# Mutating a minibinder against a ubiquitin-like protein

The binder covered a stretch of β-sheet and the adjoining loops on a eumetazoan ubiquitin-like protein. This surface mixed hydrophobic side chains with an exposed histidine, accessible backbone groups and a few charged residues.

Target sequence: MGKGINLRLILVTGKTKEYLFSTNDSAADIAQHVFDNWPDEWSEEAVTKAEILRLIYQGRFLHGNVTLGALGLPLGKTTVMHLVPRENLPEPNSHDQQQKSKNGSRRCCSTSCCIL

Starting binder, 70 residues: SSDSLDERALRALIAEIADGAKSLPPDKREAAERFIADVKMMKSPEDIREGKRAARLFKEKLVGAAASSS

The two are predicted to dock like this:
């Protein structure tokens, strides 16, 4: 009813499996879901963290925040993507190195206005 | 761009995968051809660098593993 997007994921070994997602699922959500529901048939390709998994669609590695709705994927049709692991362990995303959002709150020494 | 080394490496890997795909069964050959089409469309330096790494793994696991069956 509300799901609608069928992804066929292809591993570098050529193994495939289909998963059902919604337009609100992001690439990171997809990677996490596949990691949590890893097929027994894919045991040789298992990874240690969901963050190792990347999706390739139409010549782009999908950034973790890109949703399927943003890609405009057709509902009710199968879309093919490649699911590939990163070469090395994923570095922390920017959640702890995110911008501090604290702009320079004060004019520390603005005595220059009376200098002379 | 100054990262043409990654582009050259990726292009070489694409050629190797395309050549190896000729010996693959139809379903694996389609997977290889689809992968090649995707990496050929990569434009950003980050995608090209990551695509090179993915192509190396793809060649090793799909093409290399299947080569003995031909």
């Amino acid at each position: 009813m509300g799901k609608g997007i069928n992804l066929r994921l292809i591993l570098v070994t050529g193994k495939t499996k289909e998963y059902l997602f919604s337009t609100n699922d992001s690439a990171a959500d997809i990677a996490q879901h596949v990691f949590d529901n890893w097929p027994d048939e894919w045991s040789e390709e298992a990874v240690t963290k969901a963050e190792i998994l990347r999706l390739i669609y139409q010549g782009r590695f999908l950034h973790g925040n890109v949703t399927l709705g943003a890609l405009g994927l057709p509902l009710g049709k199968t879309t093919v993507m490649h699911l590939v692991p990163r070469e090395n362990l994923p570095e922390p995303n920017s959640h702890d190195q995110q911008q501090k959002s604290k702009n320079g709150s004060r004019r520390c020494c603005s005595t220059s206005c009376c200098i002379l | 761009s100054s990262d043409s080394l990654d582009e050259r490496a990726l292009r070489a890997l694409i050629a190797e995968i395309a050549d190896g795909a000729k010996s693959l069964p139809p379903d694996k050959r389609e997977a290889a051809e689809r992968f090649i089409a995707d990496v050929k469309m990569m434009k950003s330096p980050e995608d090209i660098r990551e695509g090179k790494r993915a192509a190396r793994l793809f060649k090793e696991k799909l093409v290399g593993a299947a080569a003995s069956s031909s």

The binder's second helix lay across target Ile56, Gln58, Gly59, Val80 and His82, while its third met target Val12, Thr13, Phe61, Val84, Pro85 and Glu87. All structures and binding effects here were computed, not measured. Each mutant was made from and compared with the best design so far, called the parent sequence.

## Mutant 1: Arg34His, Asp38Gln

Helix 2 received histidine in place of Arg34, which had touched target Val80, and glutamine in place of Asp38, which had rested on target Ile56 and hydrogen-bonded to the Gln58 and Gly59 backbone. The calculation favored this mutant, and it became the parent sequence.

Gln38 preserved the aspartate's contacts. His34 kept target Val80, reached Ile10 and hydrogen-bonded to His82. A compact ring that both packs and bonds plausibly suited this partly polar patch, although neither mutation was tested alone.

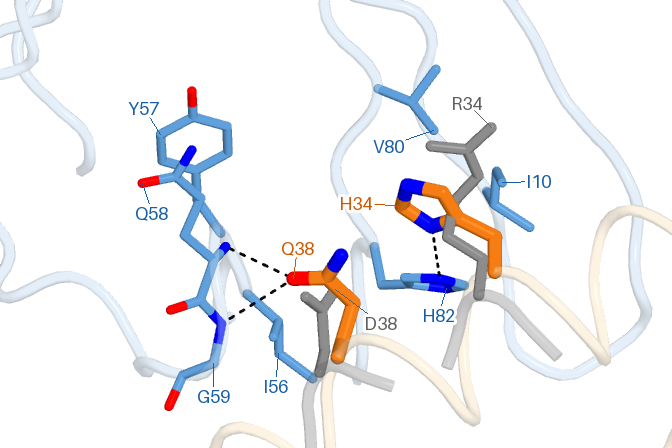
Arg34His and Asp38Gln beside target Ile10, Ile56, Val80 and His82, with old side chains gray, new ones orange and target residues blue. Dashes in these pictures mark polar contacts in a single prediction; the text goes by what most predictions agree on, which may be fewer bonds.

## Mutant 2: Ser4Glu, Gln38Thr, Leu62Asn

This mutant had glutamate in place of Ser4, a loop residue off the interface, threonine in place of Gln38, and asparagine in place of Leu62, which had leaned on target Thr13 from helix 3. It scored level with the parent sequence and was set aside.

Thr38 still bonded to the target's Gln58–Gly59 loop, and Asn62 added a hydrogen bond to the target Val12 backbone. Other polar contacts appeared, but His34 lost target Val80 and His82, so gains and losses may have cancelled.

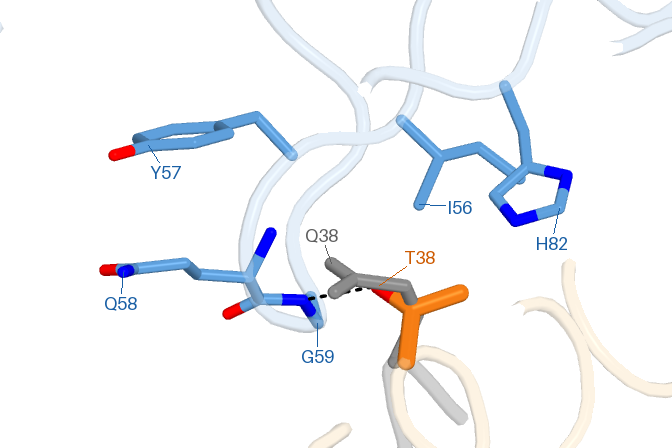
Gln38Thr with target Ile56, Gln58, Gly59 and His82.

## Mutant 3: Gln38Arg, Arg53Glu, Lys61Trp

Arginine in place of Gln38 came with glutamate in place of Arg53 and tryptophan in place of Lys61. On helix 3, Arg53 had contacted target Glu87 and the Arg86 backbone, and Lys61 had covered target Val12 and Thr13. The mutant scored far below the parent sequence.

No reliable bound arrangement emerged. Crowding by the larger side chains or repulsion between Glu53 and target Glu87 could have contributed.

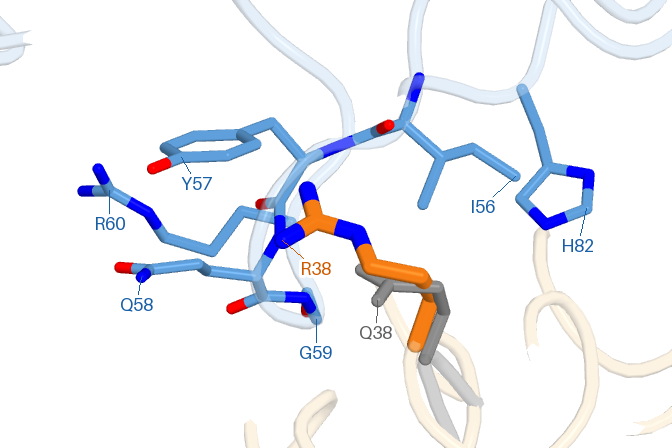
Gln38Arg, overlaid on the parent's pose, near target Ile56, Gln58, Gly59 and Arg60.

## Mutant 4: Asp6Asn, Gln38Thr

Asparagine in place of Asp6, off the interface in helix 1, accompanied threonine in place of Gln38, which had rested on target Ile56. The calculation showed no real preference, and the parent sequence stayed.

Thr38 bonded to the backbone of target Gln58 and Gly59 but no longer packed against Ile56. A small polar residue apparently sufficed here.

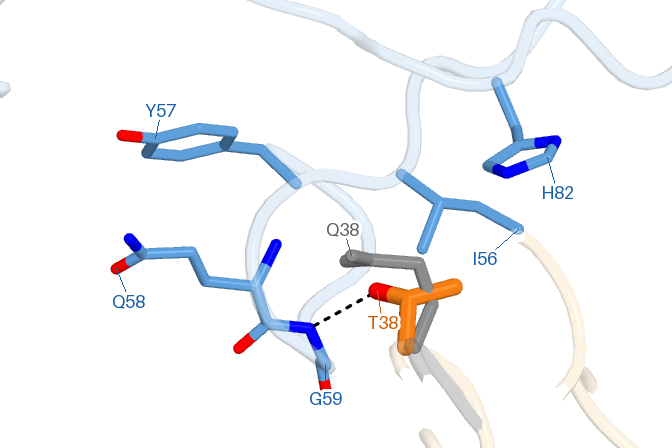
Gln38Thr facing target Ile56, Gln58 and Gly59.

## Mutant 5: Ala54Val, Leu62Asn, Ser69Asn

Helix 3 took valine in place of Ala54, which had only grazed target Phe61 and Val84, and asparagine in place of Leu62, beside target Thr13. The tail took asparagine in place of Ser69, which had no lasting contact. This mutant was expected to be a stronger binder, and all three mutations were carried forward.

Val54 now sat firmly against target Phe61 and Val84, Asn62 bonded to the target Val12 backbone, and Asn69 stayed free. Binder Lys28 gained a hydrogen bond to the target Thr13 backbone, and binder Arg53 a salt bridge to target Glu87. Since those polar contacts had also appeared in mutant 2 without benefit, valine filling a hydrophobic gap was a plausible but unproven explanation.

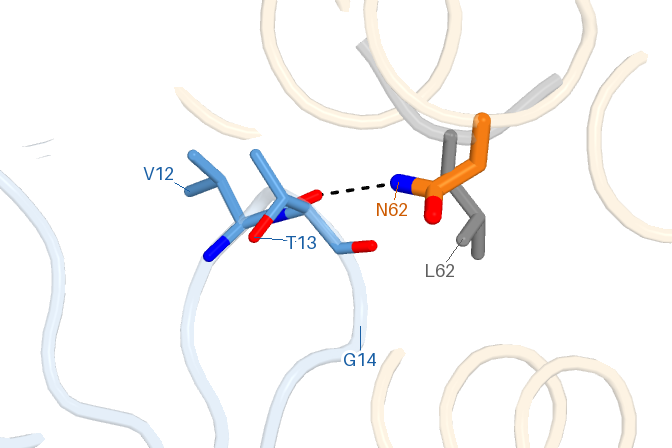
Leu62Asn next to target Val12, Thr13 and Gly14.

## Mutant 6: Asp19Ala, Asp27Glu

Alanine in place of Asp19 in helix 1 and glutamate in place of Asp27 in helix 2 altered residues without steady target contacts. Predicted binding was essentially unchanged, and neither mutation was kept. The replacements also stayed clear of the target.

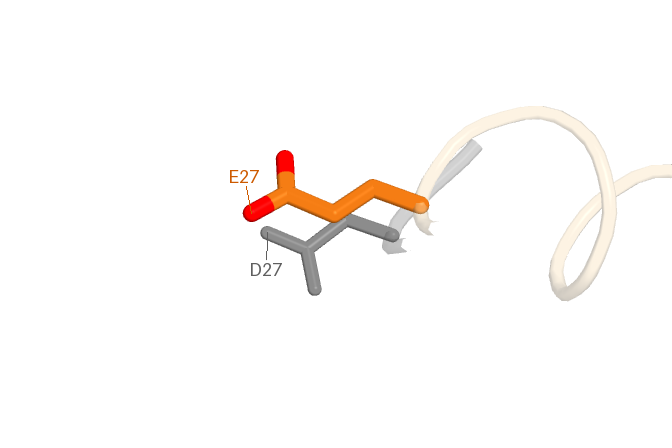
Asp27Glu, with no target residue close enough to draw.

## Mutant 7: Ser2Ile, Phe35Leu, Lys52Ile

Leucine in place of Phe35 changed a helix 2 residue that had packed against target His82 and bonded to it through its own backbone. Isoleucine went in place of both Ser2 and Lys52, off the interface. The mutant scored alongside the parent sequence, which was retained.

Leu35 still touched target His82, though without the hydrogen bond, suggesting that the aromatic ring was dispensable.

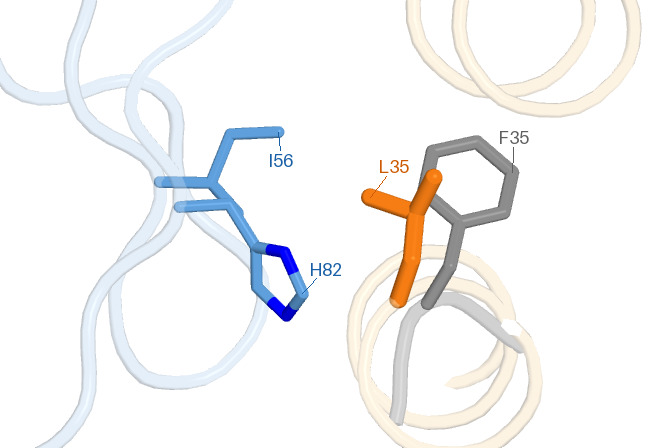
Phe35Leu near target Ile56 and His82, with the parent overlaid on the mutant's pose.

## Mutant 8: Phe35Leu, Val39Leu, Lys43Glu

Leucine in place of Phe35, against target His82, returned with leucine in place of Val39 and glutamate in place of Lys43, both lacking steady contacts. The calculation neither favored nor disfavored the set, and it was dropped.

This time Leu35 kept both the packing and the backbone bond to target His82, consistent with a conservative exchange.

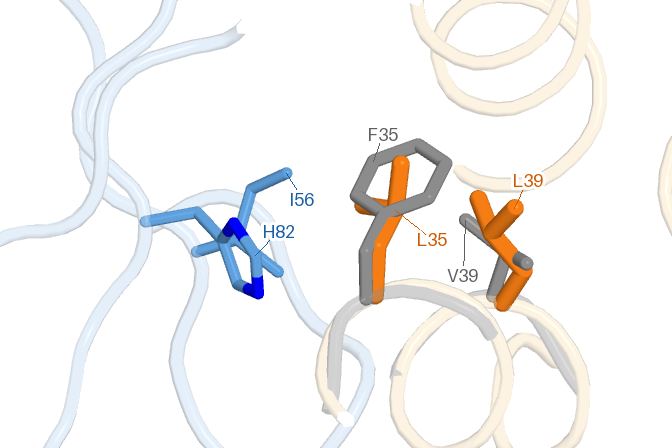
Phe35Leu and Val39Leu with target Ile56 and His82.

## Mutant 9: Ala31Glu, Met41Phe, Met42Arg

The mutations were glutamate in place of Ala31, phenylalanine in place of Met41 and arginine in place of Met42. On helix 2, Ala31 had brushed target Ile10, Gly14 and His82, and Met41 had covered target Gln58 and Gly59. Met42, in the following loop, had nestled against target Ile56, Gly59 and Phe61. The calculation strongly disfavored the mutant.

Its position on the target was uncertain. Burying new charges near hydrophobic side chains may have been costly.

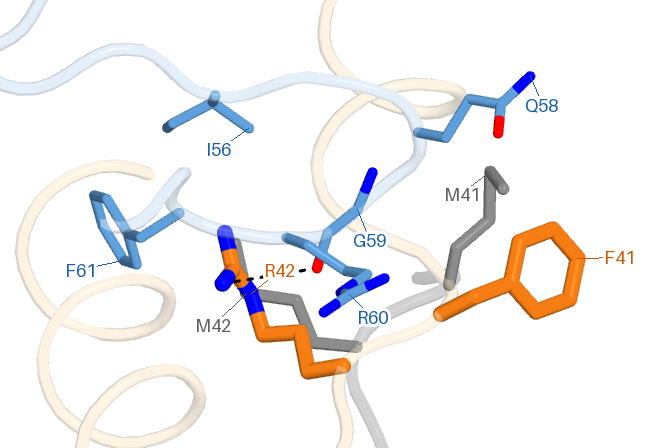
Met41Phe and Met42Arg beside target Ile56, Gln58, Gly59 and Phe61.

## Mutant 10: Asp27Glu, Ile36Val

Helix 2 received glutamate in place of Asp27 and valine in place of Ile36, neither a steady contact. The mutant was expected to bind about as well as the parent sequence, which stayed. Neither new side chain engaged the target.

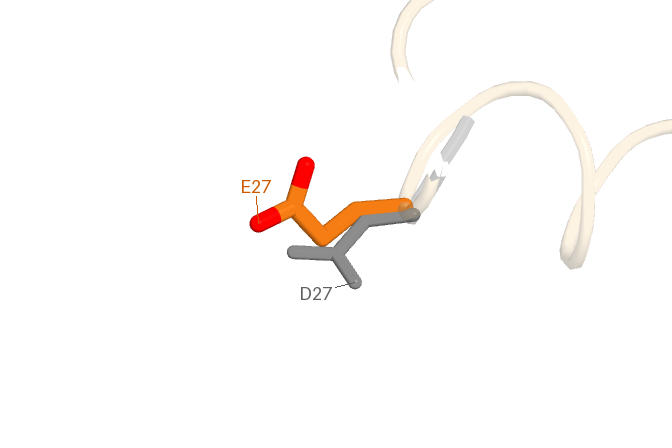
Asp27Glu, with no target residue within drawing range.

## Mutant 11: His34Tyr, Glu50Tyr

Tyrosine went in place of both His34, which had hydrogen-bonded to target His82, and Glu50, a helix 3 residue that had touched target Phe61 and paired with target Arg54. The mutant was expected to be a weaker binder.

Both tyrosines found hydrogen bonds, Tyr34 to the target Val80 backbone and Tyr50 to target Arg86. However, the salt bridges to target Arg54 and Glu87 disappeared, as did the hydrogen bonds to His82. The added ring packing apparently did not repay these combined losses.

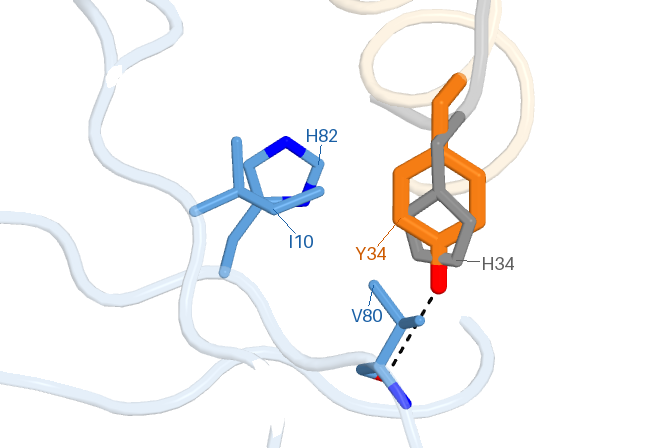
His34Tyr among target Ile10, Val80 and His82.

## Mutant 12: Met42Val, Asp47Phe, Leu57Phe

Valine in place of Met42 and phenylalanine in place of Asp47 changed two neighbors of target Phe61. Phenylalanine also went in place of Leu57, which had lain against target Val12 and Pro85 from helix 3. This mutant scored far below the parent sequence.

It could not be placed with confidence. Valine may have lacked methionine's reach, or the new rings may have fitted poorly.

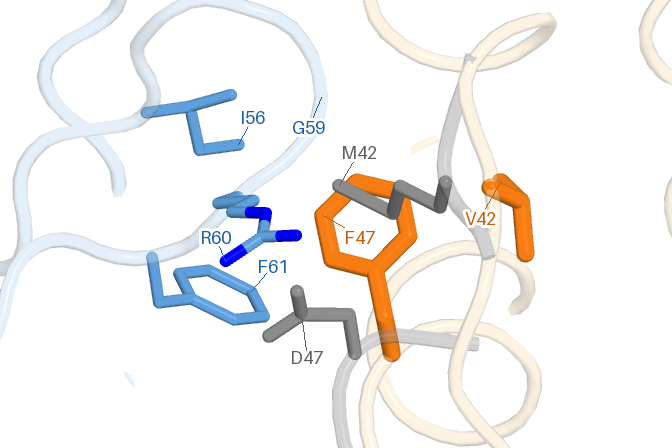
Met42Val and Asp47Phe near target Ile56, Gly59, Arg60 and Phe61.

## Mutant 13: Gln38Tyr, Glu50Leu, Arg53Lys

Tyrosine in place of Gln38, at the target's Gln58–Gly59 loop, came with leucine in place of Glu50 and lysine in place of Arg53, the partners of target Arg54 and Glu87. The result was expected to be a much weaker binder.

Tyr38 spread across target Ile56, Tyr57, Gln58, Val80 and His82. Yet both salt bridges vanished, and His34 lost its bond to target His82. Broader contact seemingly could not offset the disturbed polar pairing.

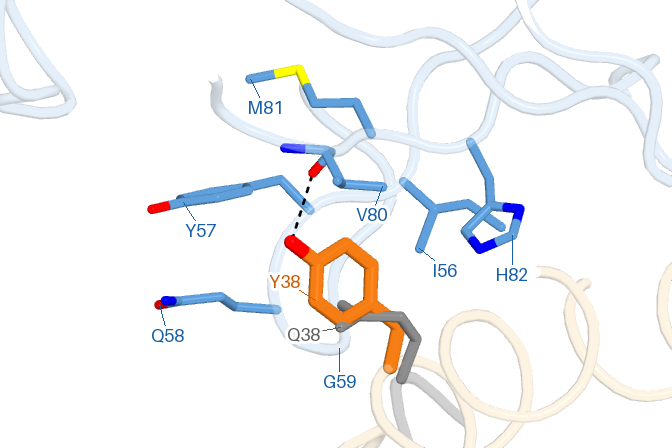
Gln38Tyr with target Ile56, Tyr57, Gln58, Val80 and His82.

## Mutant 14: His34Asn, Gln38Tyr, Asp47Trp

This mutant carried asparagine in place of His34, tyrosine in place of Gln38 and tryptophan in place of Asp47, whose target contacts had included His82, Ile56 and Phe61, respectively. It was heavily disfavored by the calculation.

There was no dependable complex to inspect. A large residue at binder position 38 was again a suspect, though never the only change.

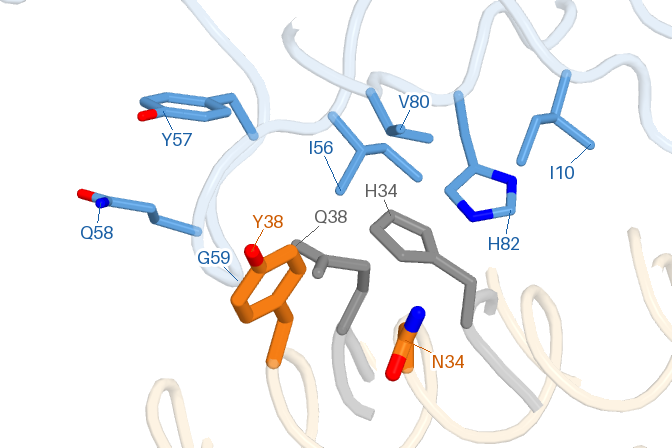
His34Asn and Gln38Tyr, overlaid on the parent's pose, near target Ile10, Ile56, Val80 and His82.

## Mutant 15: Phe35Leu, Gln38Thr, Val63Ile

Leucine in place of Phe35 and threonine in place of Gln38, over target His82 and Ile56, were combined with isoleucine in place of Val63, off the interface. The mutant scored about even with the parent sequence and was not kept.

Leu35 preserved its predecessor's contacts, and Thr38 held target Ile56 and the Gly59 backbone. The binder's His34 hydrogen bond and Arg53 salt bridge were lost, suggesting that neither was essential.

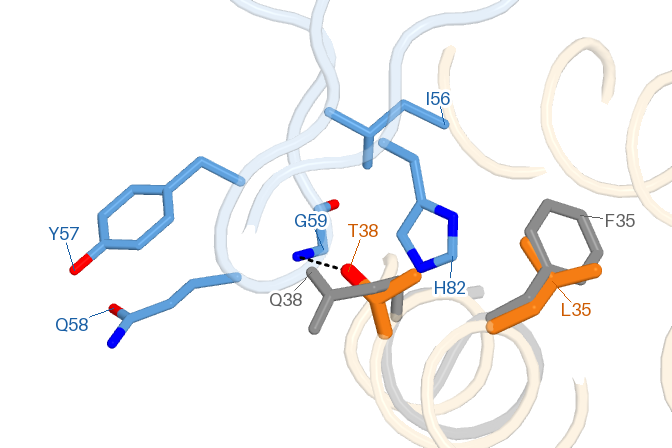
Phe35Leu and Gln38Thr beside target Ile56, Gly59 and His82.

## Mutant 16: Met42Tyr, Glu50Gln, Gly51Lys

Around target Phe61, the binder took tyrosine in place of Met42, glutamine in place of Glu50 and lysine in place of Gly51, which had only skimmed that ring. The mutant scored far below the parent sequence.

Lys51 reached target Phe61 and the Gly59 backbone, but Tyr42 made no lasting contact. Gln50 lacked the salt bridge to target Arg54, and Asp47 left target Phe61. Losing methionine's packing and forcing a long side chain into glycine's space may both have mattered.

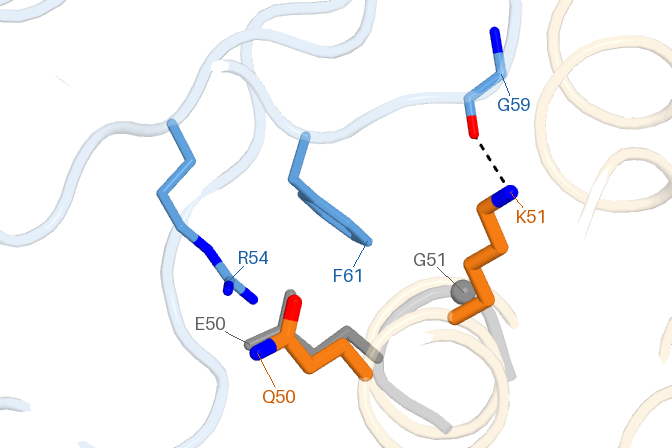
Glu50Gln and Gly51Lys with target Arg54, Gly59 and Phe61.

## Mutant 17: Arg53Lys, Lys61Arg

Helix 3 received lysine in place of Arg53, the partner of target Glu87, and arginine in place of Lys61, over target Val12 and Thr13. The calculation rated the two designs alike, so the parent sequence stood.

Lys53 scarcely reached target Glu87, and Arg61 kept only target Thr13. The lost contacts probably contributed little.

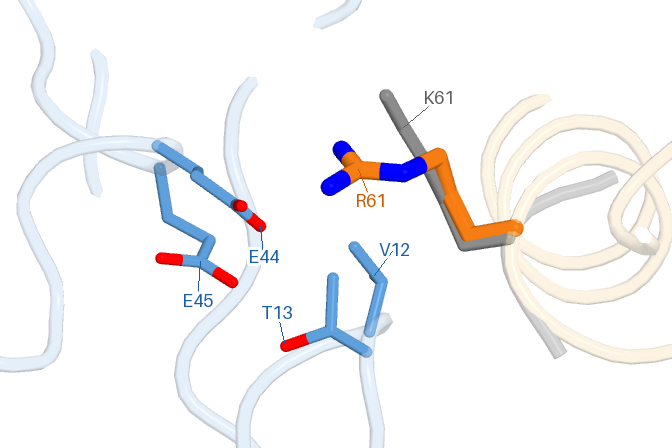
Lys61Arg near target Val12, Thr13, Glu44 and Glu45.

## Mutant 18: Lys28Gly, Leu57Met

Glycine went in place of Lys28, which had bonded to the target Thr13 backbone from helix 2, and methionine in place of Leu57, against target Val12 and Pro85. Expected binding hardly moved, and neither mutation was adopted.

Met57 preserved the hydrophobic contacts. Gly28 made no steady contact, suggesting that lysine's bond was expendable.

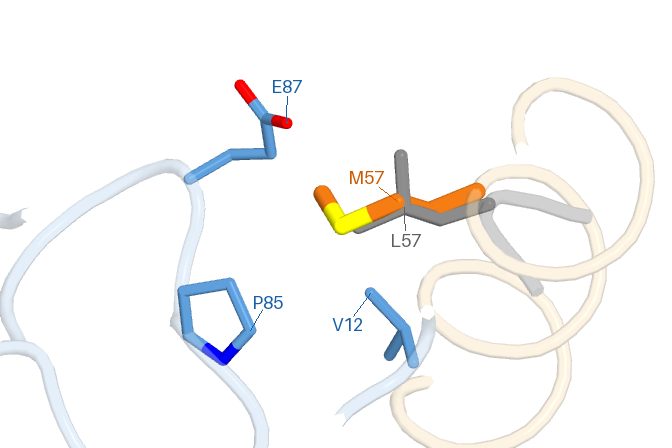
Leu57Met beside target Val12, Pro85 and Glu87.

## The resulting design and the target's preferences

Mutant 5 was the best design overall, scoring above the start with a confidently predicted interface. It carried His34, Gln38, Val54, Asn62 and Asn69.

Final sequence: SSDSLDERALRALIAEIADGAKSLPPDKREAAEHFIAQVKMMKSPEDIREGKRVARLFKEKNVGAAASNS

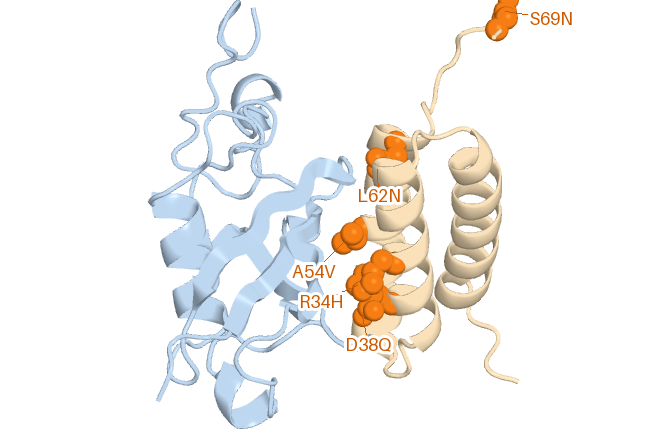
The final complex, with the target pale blue, the binder pale orange and side chains that differ from the start as orange spheres.

On helix 2, the predictions favored histidine at position 34, against target Ile10, Val80 and His82, together with a modest polar residue at 38, glutamine or threonine, bonding to the target's Gln58–Gly59 backbone. Binder position 35 accepted phenylalanine or leucine.

The favored designs covered target Ile56, Phe61 and Val84 with hydrophobic side chains, methionine at binder position 42 and valine at 54, and retained binder Met41, Asp47, Gly51 and Glu50, the last opposite target Arg54. Near target Val12, leucine or methionine suited binder position 57, and asparagine at 62 supplied a hydrogen bond to the backbone. Either lysine or arginine served at 53 and 61.

The predictions disfavored combinations that put arginine or tyrosine at binder position 38, replaced Met42, removed Glu50's charge or placed a large ring at 47, although none of these was tested alone. Mutations confined to residues off the interface brought no predicted gain.